Nanobody variants against an SbsA Ig-like domain-containing protein

The target is an SbsA Ig-like domain-containing protein from Syntrophomonadaceae.

Target sequence: MFSTRLKEIKLVFDKNVVNDLVWSNNRKQIRMFKGSERIAIRVRRIPDTLDFSKRRNIYVRPVNALAPNTKYTIVLLADLTSKAGEKLGKSVVISFTTGKKAAVTPTVVVQE

Starting nanobody, numbered sequentially along the chain: EVQLVESGGGLVQPGGSLRLSCAASGFTVSDDYMYWVRQAPGKGLEWVSEIEPYGDDTKYADSVEGRFTISRDNAKNTLYLQMNSLRPEDTAVYYCAKHDDGVNGGDGQELSRGQGTLVTVSS

The predicted pose of the binder on its target:
């Protein structure tokens, strides 16, 4: 039986957003939508105390397969916070459209 | 209930090889990101390797790339770490870990891990 899980979407920040001090907050600051419908996601990090080189990466995977040829939106909420205590301050909206085959793992760069 | 039991550690000379096993129960190893992490004497935990759900994509820390291979056997619900060309710096307790990533950032223990297996690389 084939799995319905998709490969991850990589969000790359310019600051450490994965430290233990901020992670319980930050794991809740990411939403995905199809139109007005909220899409269930799983949010993953590698703690910076385990691998410092991954401190700027948050990984998002939808719980269910995305539809092909469909626009999706990721919303980063204003309260997303760096280790230094700097908040994003304003919602950031990232849109993408899936291709003919929806199981692609795009990398998305997020700059403050 | 999630349980992870590591085995296969021991004493080995530099340049030697060991294969670590992680028997899992309470979940399916192919459904989640699975990791090997290690803790050298007097040091913190260090991420070593990961394998993606449902596929063969693997990643490694720079210090072990080319020497270590993570794999899994879905029929046995078991994760493996093949360690070749071992160095004294690889001496550590090795832990198998499962990412516990709740839906929409829900509360969970982010990493579930076993009790570990000791690898000592010494001449």
């Amino acid at each position: 039986m084939f799995s319905t899980r998709l490969k991850e979407i990589k969000l790359v920040f310019d600051k450490n957003v994965v430290n233990d001090l901020v992670w319980s907050n930050n794991r809740k600051q990411i939403r995905m939508f199809k139109g007005s419908e909220r899409i269930a996601i799983r949010v993953r990090r590698i703690p910076d105390t385990l691998d410092f080189s991954k401190r700027r990466n948050i990984y998002v995977r939808p719980v269910n397969a995305l539809a092909p040829n469909t626009k999706y939106t990721i919303v980063l909420l204003a309260d997303l916070t760096s280790k230094a205590g700097e908040k994003l301050g304003k919602s950031v909206v990232i849109s993408f459209t899936t291709g003919k085959k929806a199981a692609v793992t795009p990398t998305v760069v997020v700059q403050e | 209930e999630v349980q992870l039991v590591e085995s296969g550690g021991g004493l080995v000379q530099p340049g030697g090889s060991l294969r670590l096993s992680c028997a899992a129960s309470g979940f399916t190893v192919s459904d989640d990101y699975m990791y090997w992490v290690r803790q050298a004497p007097g040091k913190g935990l260090e991420w070593v390797s990961e394998i993606e759900p449902y596929g063969d994509d693997t990643k490694y820390a720079d210090s072990v790339e080319g020497r270590f291979t993570i794999s899994r056997d879905n029929a046995k619900n078991t994760l493996y770490l093949q360690m070749n060309s071992l160095r004294p710096e690889d001496t550590a307790v090795y832990y198998c870990a499962k990412h516990d990533d709740g839906v929409n950032g829900g509360d969970g223990q982010e990493l579930s891990r076993g009790q570990g297996t000791l690898v000592t690389v010494s001449s």

All structures and binding effects described here are computed predictions, and none has been measured.

The first step makes Y35→L and E110→R in the starting nanobody, our initial reference, and scores far below it. In the reference, binder Y35 hydrogen-bonds to target R44 and rests against I46, while binder E110 forms a salt bridge with target R45. The variant cannot be placed reliably on the target. Leucine lacks the hydroxyl and arginine reverses the charge, so either could be responsible.

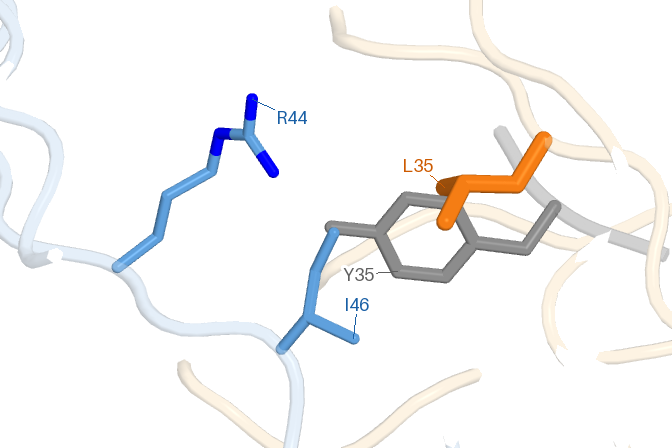
Y35→L beside target R44 and I46, with the old side chain gray, the new one orange and target residues blue. Each close-up shows one of several predicted models, with close polar atoms joined by dashes; the discussion ignores those that don't recur across predictions.

Y54→F with D101→Y scores below the reference. Binder Y54 lies against target R5, and binder D101 holds target R42 through a salt bridge and a backbone hydrogen bond. With no dependable model of the new complex, crowding by the ring at 101 is only a guess, and the lost hydroxyl at 54 may also count.

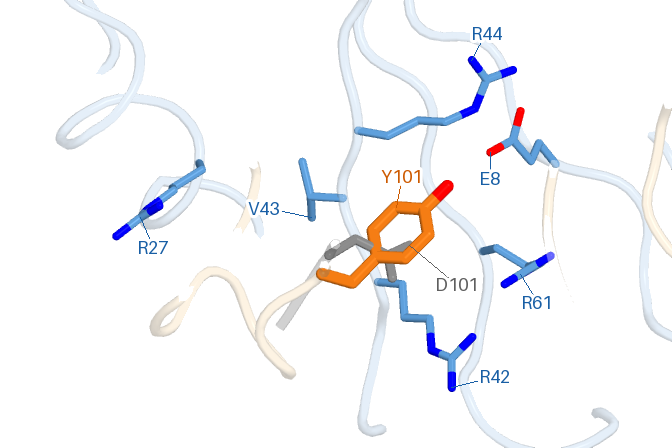
D101→Y with target R42, V43, R44 and R61.

G106→W alone falls far below the reference. This glycine in the binder's CDR3 loop hydrogen-bonds through its backbone to target R27. The tryptophan variant finds no clear binding position, perhaps because so large a side chain changes the shape of the loop.

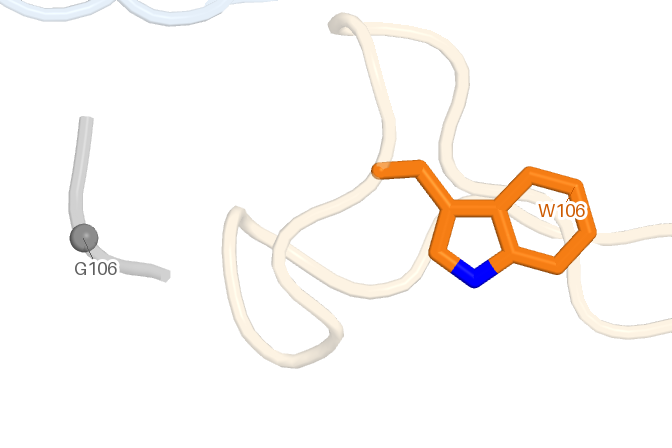
G106→W, with the variant laid onto the reference pose.

Together, G105→T and G108→A score far below the reference. Both binder glycines brush target R27, and G105 also brushes target K28. The new contacts are uncertain, but with so little direct contact to lose, the cost may lie in the backbone, since glycine allows turns that other residues resist.

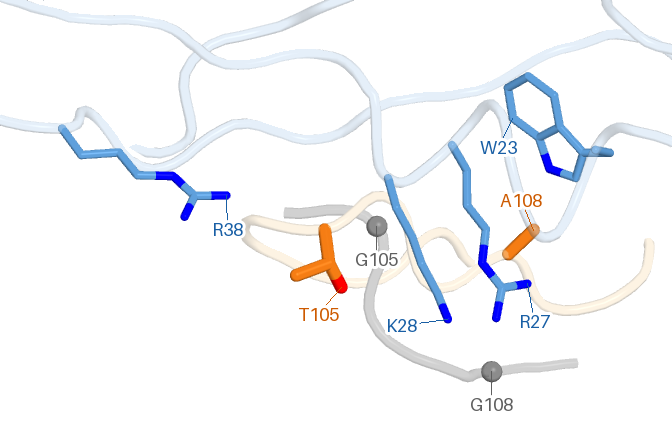
G105→T and G108→A near target W23, R27, K28 and R38.

With G102→L, the design scores below the reference. Binder G102 makes only glancing contact with target R27, I41 and R42. Leucine might in principle add packing there, but the prediction settles on no arrangement, suggesting that the loop has little room for it.

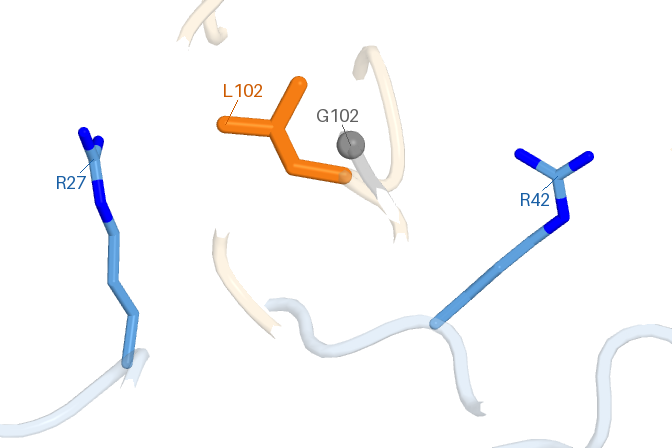
G102→L with target R27 and R42.

The pair N104→R and G105→Y lands far below the reference. Binder N104 pairs backbone to backbone with target I41 and also hydrogen-bonds to that backbone through its side chain. The variant has no trustworthy pose. Arginine brings positive charge toward an already basic surface and tyrosine replaces a loop glycine, and this step cannot separate the two.

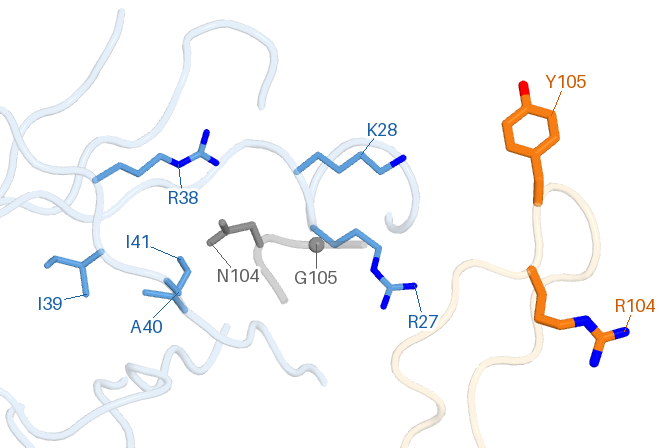
N104→R and G105→Y laid onto the reference pose, near target R27, K28, R38 and I41.

Combining D31→I with G102→A scores below the reference. Binder D31 only grazes target R61, the contacts of binder G102 are similarly light, and the variant's placement is unresolved. Even a methyl group may be unwelcome at 102, although losing an acid near a target arginine could also explain the drop.

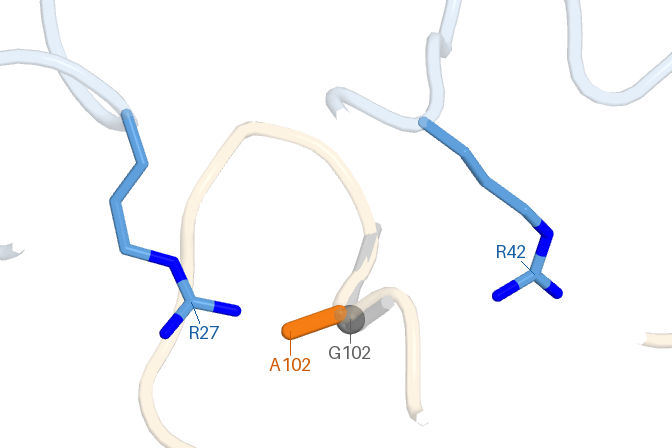
G102→A with target R27 and R42.

G106→P plus E110→D comes in below the reference. The original residues hold target R27 and R45, respectively, and the model cannot say with confidence what replaces those contacts. Proline restricts the backbone, while aspartate keeps the charge of glutamate with a shorter reach, so either could matter.

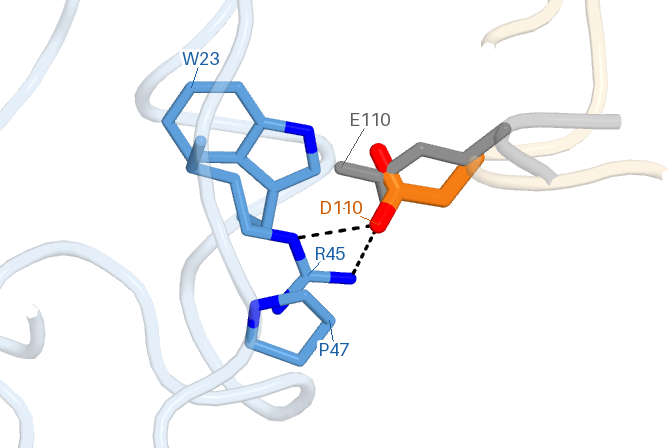
E110→D beside target W23, R45 and P47.

On its own, G105→Q scores far below the reference. The glycine's faint contacts with target R27 and K28 give way to a complex with no well-defined geometry. Threonine, tyrosine and glutamine at binder 105 all accompany large drops, and this step isolates the position, suggesting that it needs the small size or flexibility of glycine.

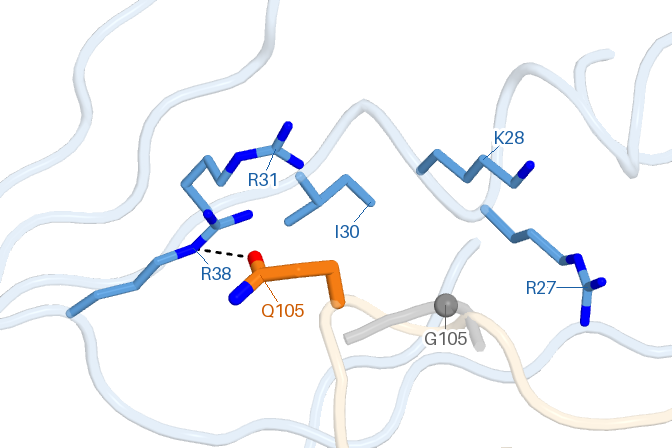
G105→Q among target R27, K28, I30, R31 and R38.

Y33→W and V103→D put the design far below the reference. Binder Y33 hydrogen-bonds to target E8 and lies against both E8 and R44, while binder V103 makes a hydrophobic contact with target V63. No reliable pose emerges. The larger ring may fit poorly, and a charge against valine is likely to be costly.

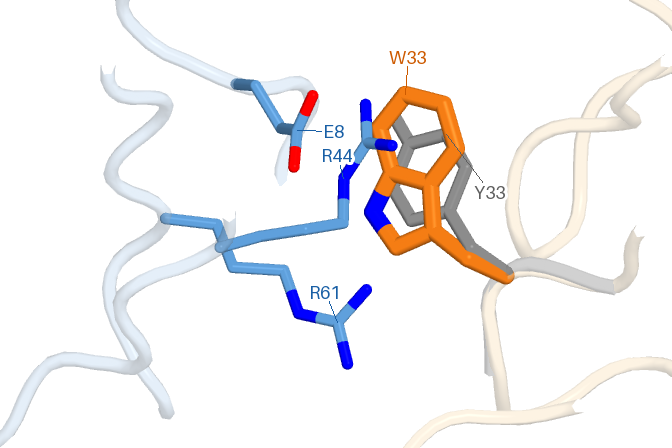
Y33→W laid onto the reference pose, with target E8, R44 and R61.

H99→D scores about level with the reference and is not carried forward. Binder H99 sits against target R44, whereas the aspartate only skims R44 and R45 and forms no salt bridge. The histidine ring appears dispensable, or general charge attraction may offset its loss.

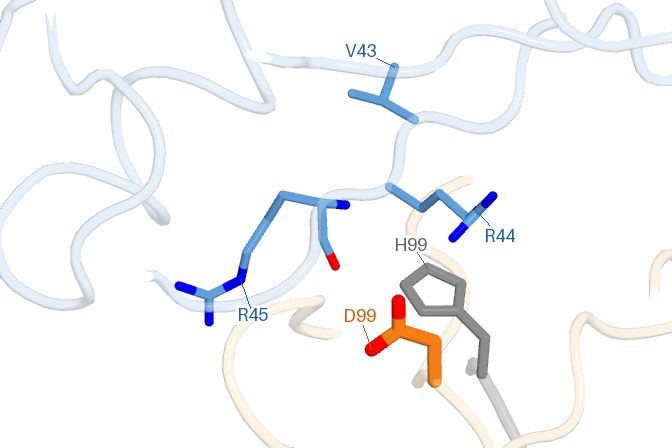
H99→D beside target V43, R44 and R45.

The single mutation Y33→L scores below the reference. Leucine cannot make the tyrosine's hydrogen bond to target E8 and offers no flat ring to target R44. The variant's contacts are undetermined, but the result suggests that hydrophobic bulk alone is not enough here.

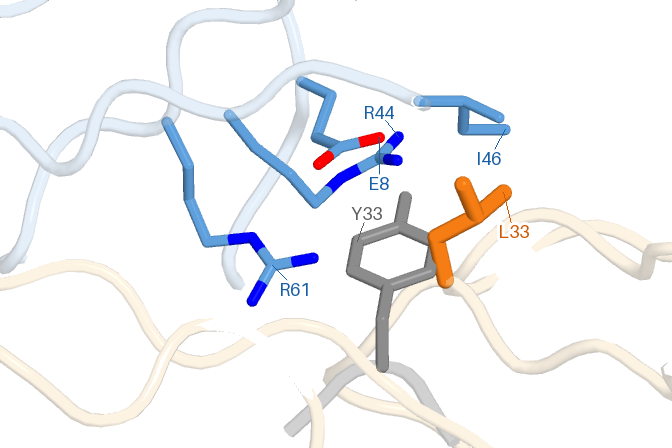
Y33→L with target E8, R44, I46 and R61.

H99→N with D101→Q scores above the reference, and this variant becomes the new reference. Binder Q101 keeps the backbone hydrogen bond to target R42 and trades the salt bridge and packing there for packing against target V43 and R44. Binder N99 touches R44 more lightly than histidine does, and binder G106 loses its hydrogen bond to target R27. Glutamine may fit this target strand better than short aspartate or bulky tyrosine, though the gain belongs to the pair.

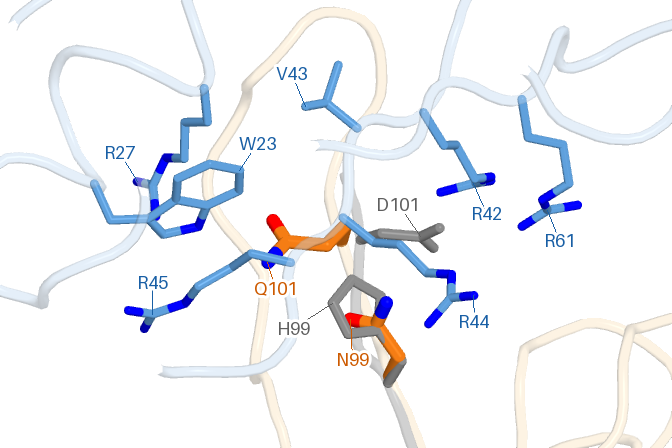
H99→N and D101→Q with target R42, V43, R44, R45 and R61.

Applied to this new background, G102→L scores far below the reference. Binder G102 now lightly touches target I41 and R42, and leucine again leaves the binding geometry unsettled. Drops in both backgrounds support the idea that this part of the loop needs to stay small.

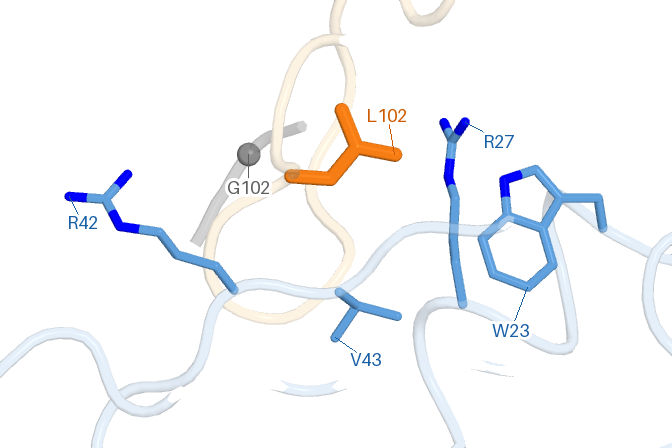
G102→L near target W23, R27, R42 and V43.

N104→V takes the design far below the reference. The binder's asparagine ties the loop to the backbone of target I41, and the variant yields no convincing complex. Valine has no amide for hydrogen bonding, and its branching may also disturb the backbone pairing.

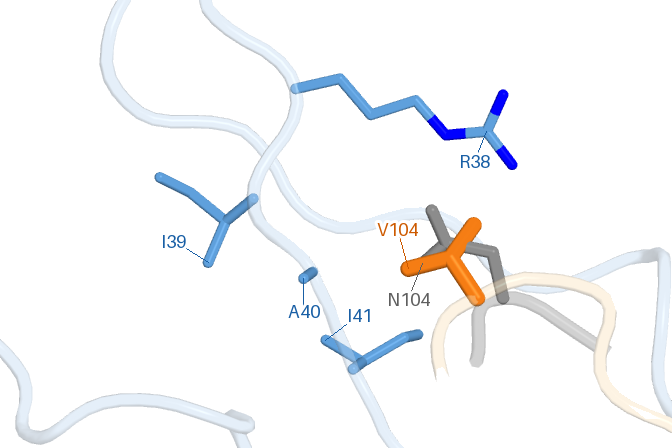
N104→V alongside target R38, I39, A40 and I41.

Together, D100→N and G106→D score above the reference, and both are carried forward. Binder D106 forms a salt bridge with target K28, where glycine only brushes target R27. Binder residue 100 has no stable target contact before or after. Elsewhere, binder Q101 gains packing against target R42, while binder V37 and L111 lose theirs against target L50 and P47, respectively. The salt bridge is a plausible source of the gain, but neither mutation is tested alone. Position 106 can evidently take a side chain, despite the results with tryptophan and proline.

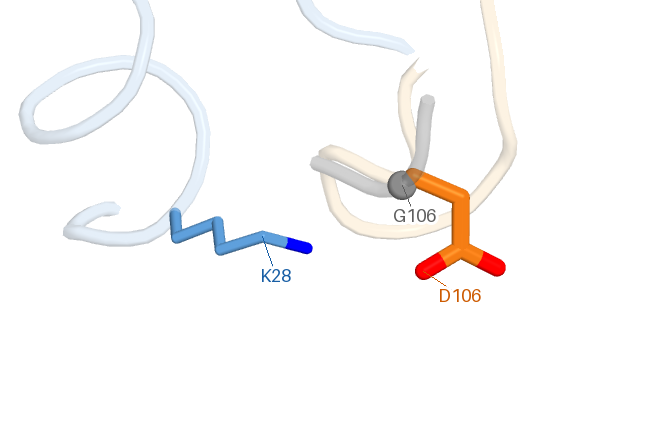
G106→D with target K28.

D107→G scores above the reference, and the variant takes its place. Binder D107, paired with target K28 at the start, by now lies against target R27 and forms a salt bridge with it. Glycine instead hydrogen-bonds to R27 through its backbone. The contacts alone do not explain why this trade helps; glycine may relax the loop or relieve repulsion from the neighboring binder D106.

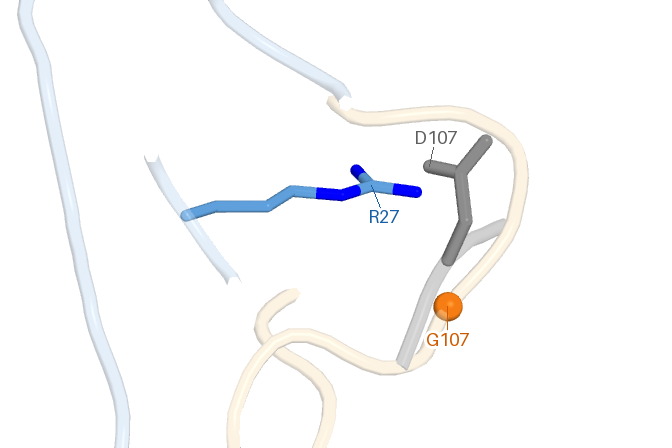
D107→G with target R27.

Y33→R with Y54→Q scores far below the reference. Binder Y33 still engages target E8 and R44, whereas binder Y54 only grazes target R5. The variant cannot be positioned with confidence. Arginine could in principle pair with E8, but it would also sit near target R44 and R61. Given the leucine result, loss of Y33 is the likelier cause, though Y54→Q may contribute.

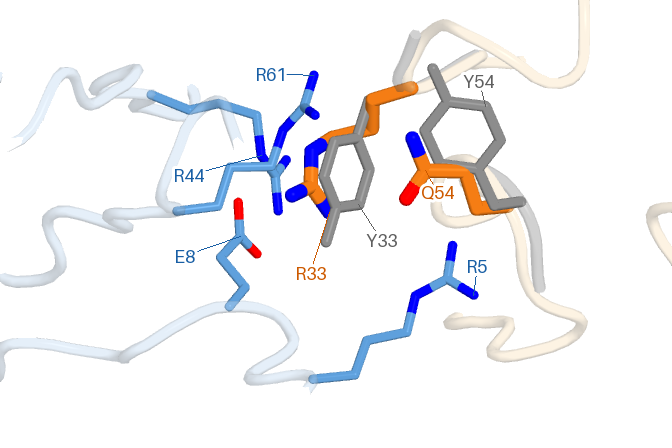
Y33→R and Y54→Q laid onto the reference pose, with target R5, E8, R44 and R61.

The best design overall carries H99→N, D100→N, D101→Q, G106→D and D107→G, all in CDR3. It scores far above the starting nanobody, and its interface is predicted with moderate confidence.

Final sequence: EVQLVESGGGLVQPGGSLRLSCAASGFTVSDDYMYWVRQAPGKGLEWVSEIEPYGDDTKYADSVEGRFTISRDNAKNTLYLQMNSLRPEDTAVYYCAKNNQGVNGDGGQELSRGQGTLVTVSS

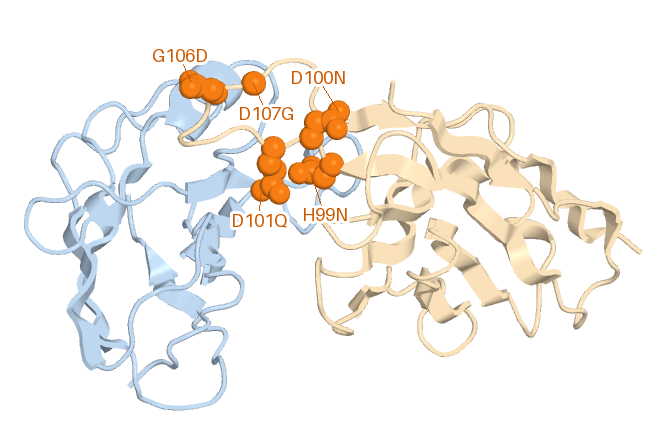
The whole final complex, with the target pale blue, the binder pale orange and side chains that differ from the start as orange spheres.

Against this largely basic surface, the predictions favor a binder that surrounds target R44 and follows the strand leading to it. They favor tyrosine at binder 33 and asparagine at 104, which hydrogen-bonds to the backbone of target I41. Glutamine at 101, introduced with asparagine at the more tolerant 99, reaches target R42, V43, R44 and R61 in the final model. Binder Y35 engages target R44 and I46, and binder V103 covers target A40 and V63, though neither is varied alone. The binder's framework W47 and L45, never varied, supply hydrophobic contact around target L50.

The favored design places acids where they meet a partner: binder E50 with target R44, E52 and D57 with target K7, D106 with target K28, and E110 with target R45. More negative charge is not automatically better, since that design gives up the aspartates at 100, 101 and 107. The predictions also favor glycine at binder 102, 105 and 107. They argue against tryptophan at 106 and against replacing Y33 or N104, and, from paired mutations only, against adding arginine opposite the target's own positive charges.